How can a small helical protein grip a surface that mixes oily side chains with charges of both signs? That was the problem posed by a largely helical site on chorismate mutase from a candidate division KSB1 bacterium.

The target's sequence: MNLSEYRQKIDAIDDQLLELLNKRAMIALKIAREKFDNRIRVLASTREQEIFNRLNKINRGPLREQHIHEIYSAIISASKNLQHLYQSFEDV

The starting minibinder: SKRRKKQFQRMVEKLLAKATAGEDIAILENIRARLAKVPEDESGAAELEKLEEEIVVQMVKILTQ

Folding the sequences together gives this model.
Amino acid sequence: MNLSEYRQKIDAIDDQLLELLNKRAMIALKIAREKFDNRIRVLASTREQEIFNRLNKINRGPLREQHIHEIYSAIISASKNLQHLYQSFEDV
Amino acid sequence: SKRRKKQFQRMVEKLLAKATAGEDIAILENIRARLAKVPEDESGAAELEKLEEEIVVQMVKILTQ
């Protein structure tokens, strides 16, 4: 396999990753909406630790625990920014 | 789902008040029209979920420009 073919494989994977990240973000927004409607306090730090623990448990590599933490910290941070935007807009 | 439909209608009106680009206004007017036609019973739940996703996309675009 040549360099161009490897790059095409990465592009195809990135397309799928982006689709899944958008789906994840939309579900997280719906969860936040449901918690607000039911007056459930958001326990962000506890849920975040559960996510890391679960992913580390099922991980088969080559990513390691530190890499998963780095990646998912960014995913969760972006998702939280969207959640705050949604909640703030609903409140106004 | 009656309460949820009204919430989304309010959100769309707020976004229309903020929108300045013709493209955004056209998309929001389409969403508003489709939202008005959604049945308030369980038969409208799937369309309401789809419209929420479209509203969220527009909200993020308009509020983060």

Each step made replacements in the best binder so far, the incumbent. All structures and binding effects were computed, not measured, and may be mistaken.

## Step 1: Positions 4, 53 and 56

We began with Arg4→Gln/Glu53→Arg/Val56→Leu. In the binder's first helix, Arg4 paired with the target's Glu34 and Asp37 but pressed against its like-charged Arg33. In the third helix, Glu53 touched target Met26 and paired with Lys30, while Val56 touched target Met26 and Tyr86.

With these installed, the binder was predicted to be superior, and it became the incumbent. Leu56 additionally reached target Leu29, Gln4 only grazed Arg33, and Arg53 kept Met26 alone. Better packing and less repulsion at position 4 may have outweighed the lost salt bridges.

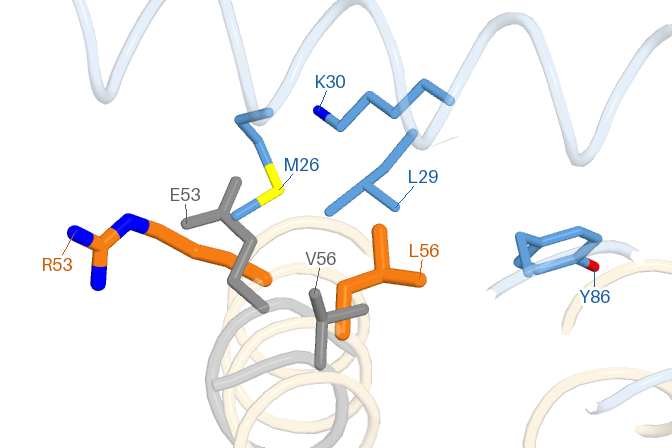
Val56→Leu/Glu53→Arg, with old side chains gray, new ones orange, and target Met26, Leu29, Lys30 and Tyr86 blue. The close-ups each come from a single predicted structure, whose polar contacts are dashed; a bond that most other predictions lack is treated as absent in the text.

## Step 2: Positions 8, 15 and 52

Next came Phe8→Ile/Leu15→Tyr/Glu52→Trp. Phe8 had leaned on target Arg33 and Leu15 on target Phe89, while Glu52 paired with target Lys30 and Arg33.

Predicted binding fell far below the incumbent's. The complex could not be modelled reliably, so we can only suspect that bulky tryptophan was a poor substitute for an acid between two positive charges.

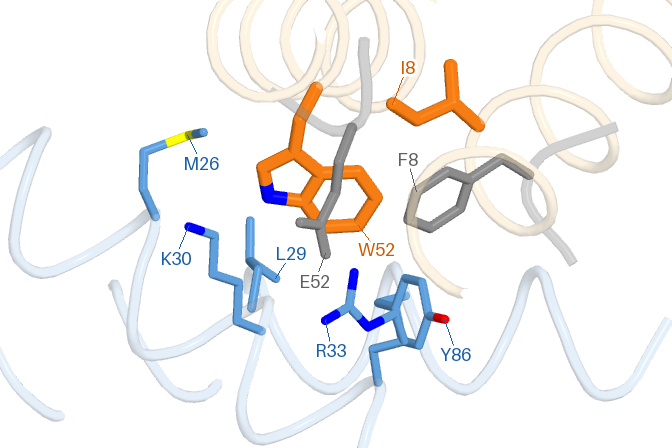
Glu52→Trp/Phe8→Ile near target Lys30, Arg33 and Tyr86.

## Step 3: Positions 15 and 53

Leu15→Lys/Arg53→Phe changed residues touching target Phe89 and Met26, respectively.

Per the model, this probably impaired recognition severely. No dependable binding arrangement emerged, perhaps because a charge now sat where leucine had met an aromatic ring.

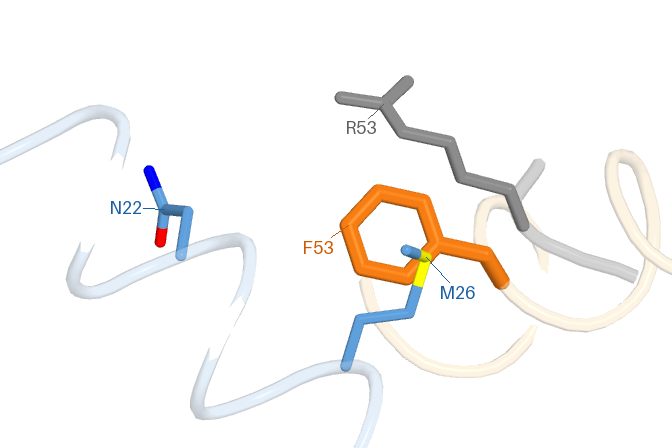
Arg53→Phe beside target Asn22 and Met26.

## Step 4: Positions 53 and 63

Now consider Arg53→Glu/Leu63→Met. Arg53 touched target Met26, and Leu63, late in the third helix, touched target Leu85 and Phe89.

The pair likely made a much tighter binder, by prediction, and was carried forward. The restored Glu53 regained its salt bridge to target Lys30, while the longer, flexible Met63 added target Ser88 to leucine's contacts. Either could have driven the gain.

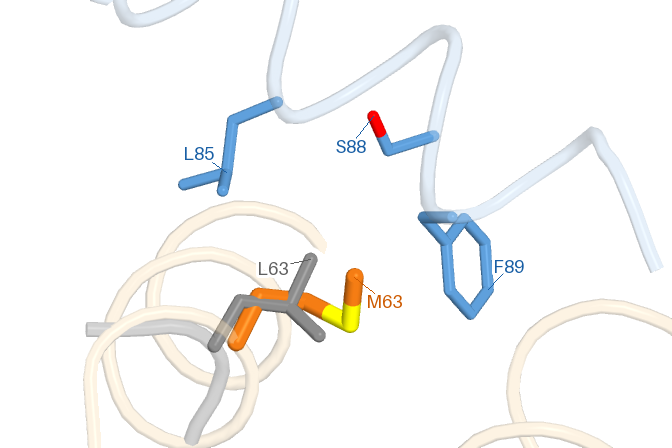
Leu63→Met with target Leu85, Ser88 and Phe89.

## Step 5: Positions 52 and 59

Glu52→Gly/Met59→Arg altered the third helix, where Glu52 touched target Lys30 and paired with Arg33, and Met59 lay against target Tyr86 and Phe89.

With both installed, the binder was predicted to be far inferior. Its placement was uncertain, but glycine removes the acid and tends to weaken helices, and arginine plausibly brought charge into an aromatic patch.

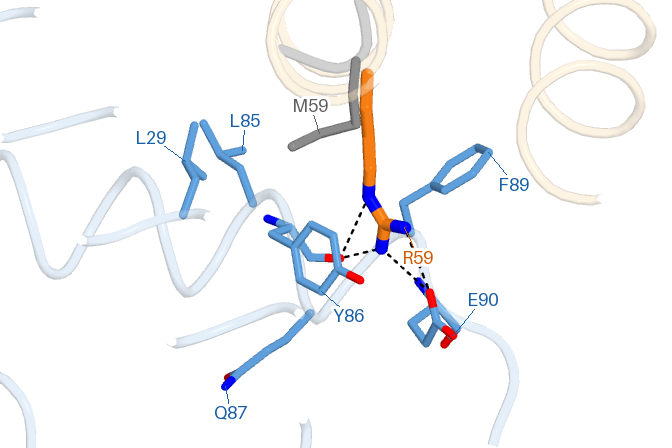
Met59→Arg among target Leu85, Tyr86 and Phe89.

## Step 6: Positions 30, 36 and 50

Asn30→Asp/Ala36→Glu/Lys50→Ser changed binder residues in the second and third helices, none in lasting contact with the target.

Computed binding stayed roughly flat, and the incumbent remained. The new residues made no lasting contact either, so the added negative charge presumably lay too far away to matter.

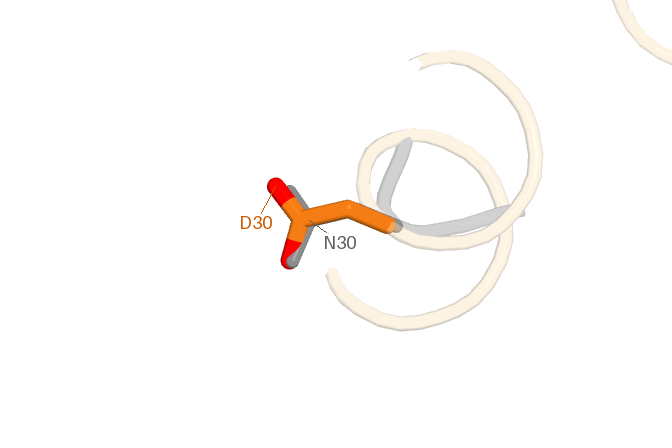
Asn30→Asp, with no target residue near enough to draw.

## Step 7: Positions 10, 53 and 56

Before Arg10→His/Glu53→Gln/Leu56→Glu, Arg10 paired with target Glu90 and Glu53 with target Lys30, while Leu56 nestled among target Met26, Leu29 and Tyr86.

The model suggested badly impaired recognition. Both salt bridges vanished, and Glu56 lost Tyr86 while pairing with target Arg33. That new pairing probably could not repay the cost of placing an acid among oily groups.

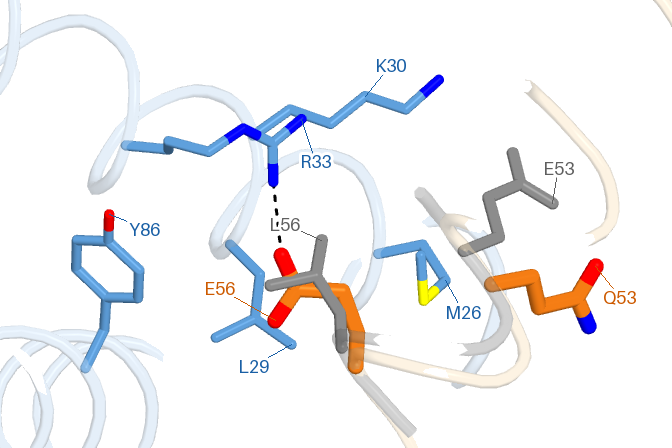
Leu56→Glu/Glu53→Gln with target Met26, Leu29, Lys30, Arg33 and Tyr86.

## Step 8: Positions 7 and 63

Then came Gln7→Tyr/Met63→Val. Gln7 touched target Arg33 and hydrogen-bonded to Asp37, and Met63 spanned target Leu85, Ser88 and Phe89.

The predicted result was a looser binder than the incumbent. Tyr7 traded the Asp37 bond for bonds to target Tyr86 and Glu90, while Val63 lost Ser88 and binder Val60 and Thr64 left Leu85. Short, branched valine may have weakened that end of the interface.

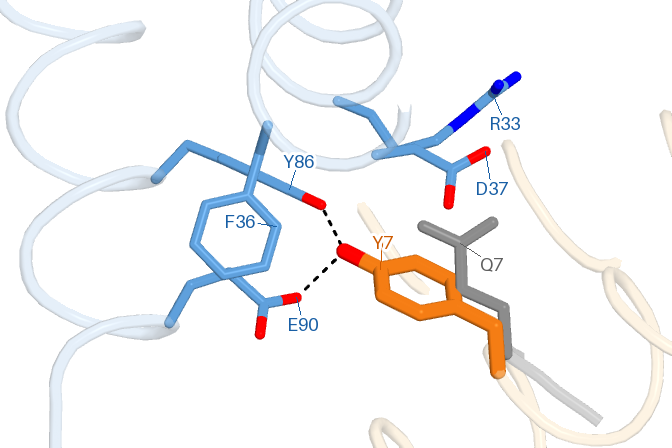
Gln7→Tyr near target Arg33, Asp37, Tyr86 and Glu90.

## Step 9: Positions 10, 53 and 63

Arg10→Tyr/Glu53→Gln/Met63→Ala replaced the salt-bridge partners of target Glu90 and Lys30, along with the methionine covering target Leu85, Ser88 and Phe89.

So altered, the binder was expected to be greatly inferior. Tyr10 found no stable partner, Gln53 touched Lys30 without charge pairing, and Ala63 merely brushed Leu85. Electrostatic and packing losses probably added up.

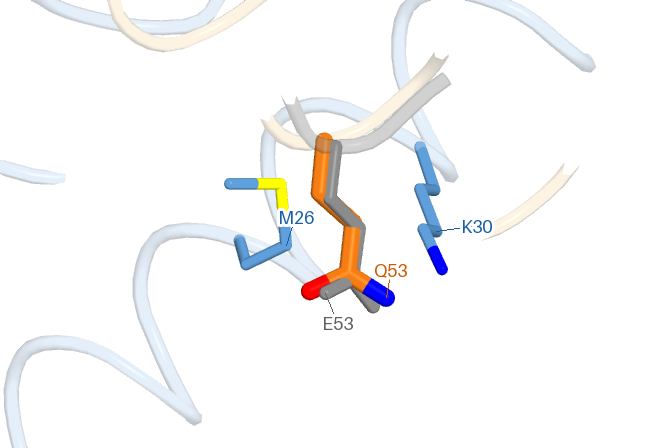
Glu53→Gln beside target Met26 and Lys30.

## Step 10: Positions 7, 18 and 42

Take Gln7→Lys/Lys18→Met/Glu42→Gly. Gln7 contacted target Arg33 and Asp37, whereas the binder's Lys18 and loop residue Glu42 had no regular partners.

Predicted binding went up, giving a new incumbent. Lys7 formed salt bridges with target Asp37 and Glu90, Met18 settled against target Phe89, and Gly42 stayed out of contact. Matched charges and extra cover for the ring were both plausible contributors.

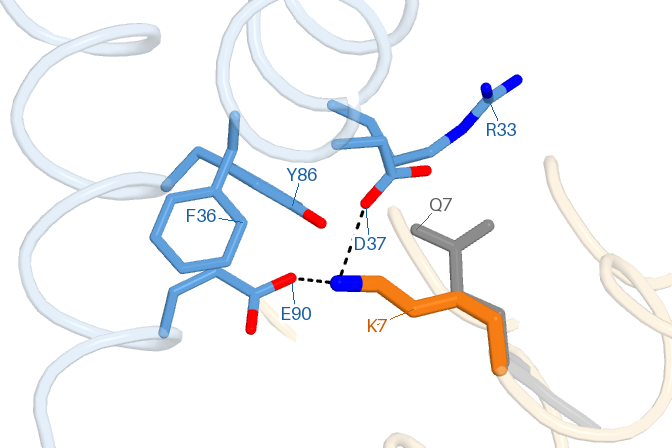
Gln7→Lys with target Arg33, Asp37 and Glu90.

## Step 11: Positions 4, 14 and 64

Gln4→Asn/Lys14→Gln/Thr64→Ala followed. Gln4 grazed target Arg33, Lys14 hydrogen-bonded to the target backbone at Phe89, Glu90 and Val92, and Thr64 touched target Leu85.

Per the model, recognition probably suffered. Gln14 still touched Phe89 but made none of those bonds, Asn4 lost contact, and Ala64 scarcely reached Leu85. Lysine's reach and charge may suit the backbone oxygens at the target's tail.

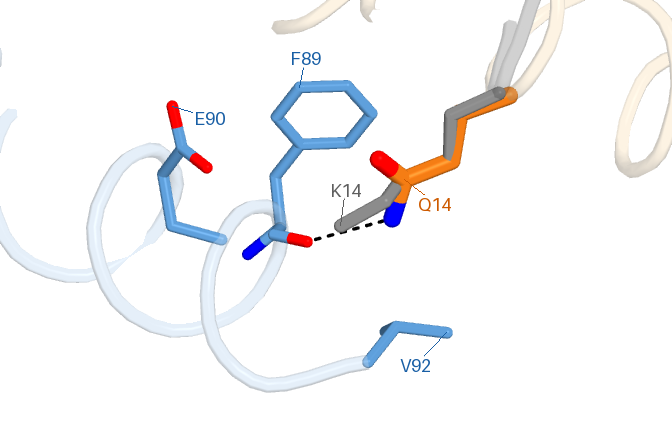
Lys14→Gln near target Phe89, Glu90 and Val92.

## Step 12: Positions 7 and 56

Lys7→Pro/Leu56→Ala replaced the lysine bridging target Asp37 and Glu90 and the leucine touching target Met26, Leu29 and Tyr86.

As modelled, this likely made the binder much looser. Pro7 only skimmed target Arg33, Ala56 kept just Met26, and binder Glu52 lost its salt bridge. Proline may also have distorted the first helix, while alanine probably left a gap.

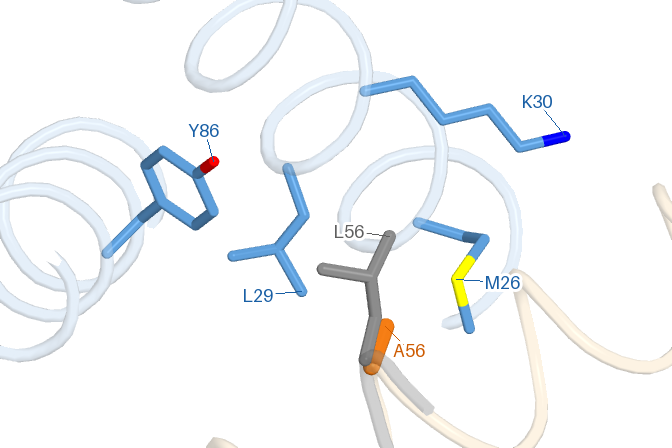
Leu56→Ala among target Met26, Leu29 and Tyr86.

## Step 13: Positions 7, 49 and 53

In Lys7→Phe/Glu49→Phe/Glu53→Gln, every outgoing residue formed salt bridges: Lys7 with target Asp37 and Glu90, and both glutamates with target Lys30.

With these installed, the binder was computed to be inferior. Phe7 rested against target Arg33 and Phe36, Phe49 hardly met Lys30, and Gln53 retained only target Met26. Aromatic packing apparently did not make up for charge pairing.

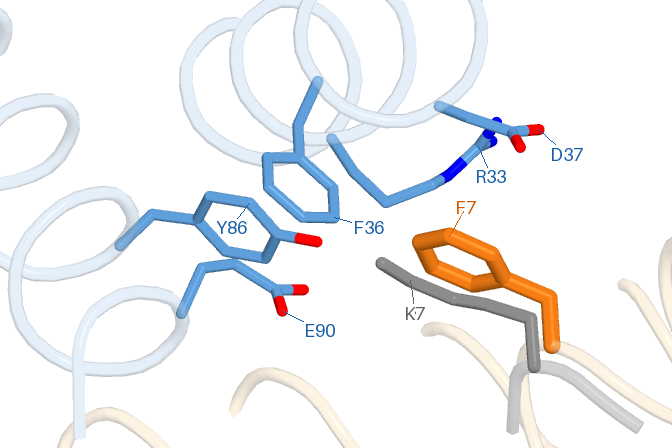
Lys7→Phe with target Arg33, Phe36, Asp37 and Glu90.

## Step 14: Positions 15 and 52

Before Leu15→Phe/Glu52→Met, Leu15 touched target Phe89, and Glu52 lay along target Lys30 while pairing with Arg33.

Predicted binding dropped sharply against the incumbent. Met52 kept Lys30 but lost the salt bridge, and Phe15 kept Phe89 while binder Met18 lost it. The missing acid, crowding by the larger ring, or both could have been responsible.

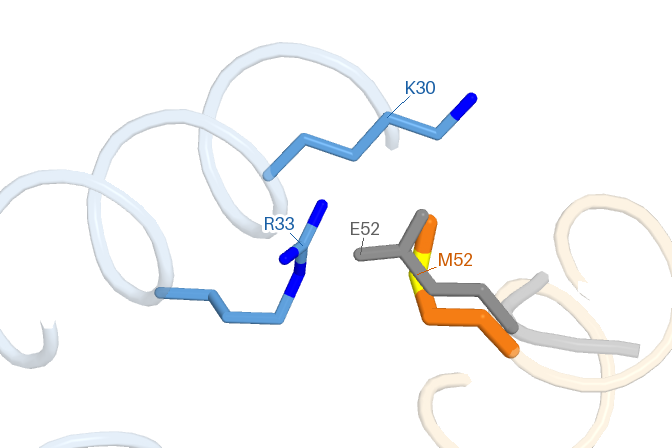
Glu52→Met beside target Lys30 and Arg33.

## Step 15: Positions 4, 14 and 56

Gln4→Trp/Lys14→Tyr/Leu56→Trp put aromatics where Gln4 grazed target Arg33, Lys14 held the target's tail, and Leu56 met target Met26, Leu29 and Tyr86.

The model indicated that recognition was probably much poorer. It gave no trustworthy complex, though tryptophan may have overfilled position 56, and tyrosine lacks lysine's charged tip.

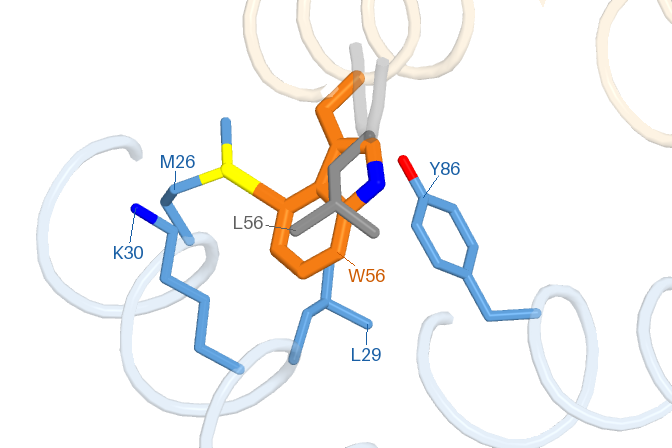
Leu56→Trp near target Met26, Leu29 and Tyr86.

## Step 16: Positions 53 and 63

Glu53→Thr/Met63→Leu replaced the acid paired with target Lys30 and the methionine against target Leu85, Ser88 and Phe89.

This was predicted to make a looser binder. Thr53 offered Lys30 a hydrogen bond in place of a salt bridge, and Leu63 missed Ser88. Charge and reach may both have mattered, echoing step 4.

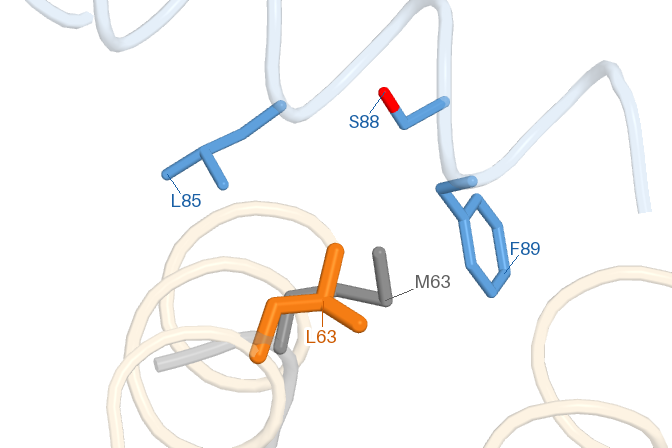
Met63→Leu with target Leu85, Ser88 and Phe89.

## The resulting design

The best design came from step 10 and was predicted to bind far better than the start. It carried Arg4→Gln/Gln7→Lys/Lys18→Met/Glu42→Gly/Val56→Leu/Leu63→Met.

Its sequence: SKRQKKKFQRMVEKLLAMATAGEDIAILENIRARLAKVPEDGSGAAELEKLEEEILVQMVKIMTQ

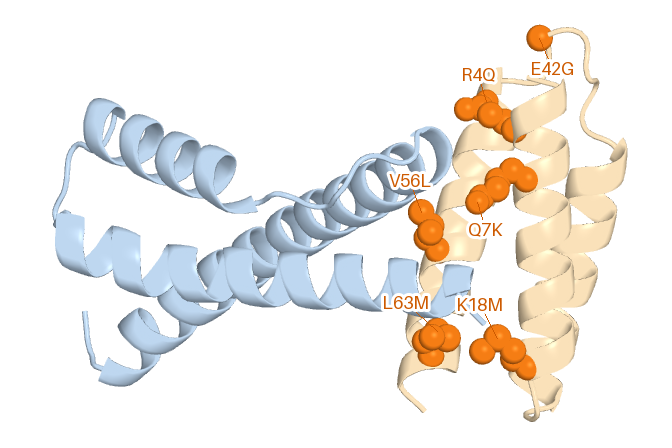
The whole final complex, with the target pale blue, the binder pale orange, and side chains differing from the start as orange spheres.

So what did this target want? Replacements always came in groups, so each position's role remains an inference. The predictions favored a hydrophobic center, with binder Met11, Leu15, Met18, Met59 and Met63 around target Phe89, Val60 against target Leu82 and Leu85, and a medium-sized leucine at 56 against target Met26, Leu29 and Tyr86.

Around that center, they favored matched charges: binder acids at 49, 52 and 53 facing target Lys30 and Arg33, lysine at 7 between target Asp37 and Glu90, and lysine at 14 for the target's terminal backbone. They disfavored designs that gave up those charges, put charge at 15, 56 or 59, introduced bulky aromatics at 15 or 56, or shortened the side chains at 56 and 63.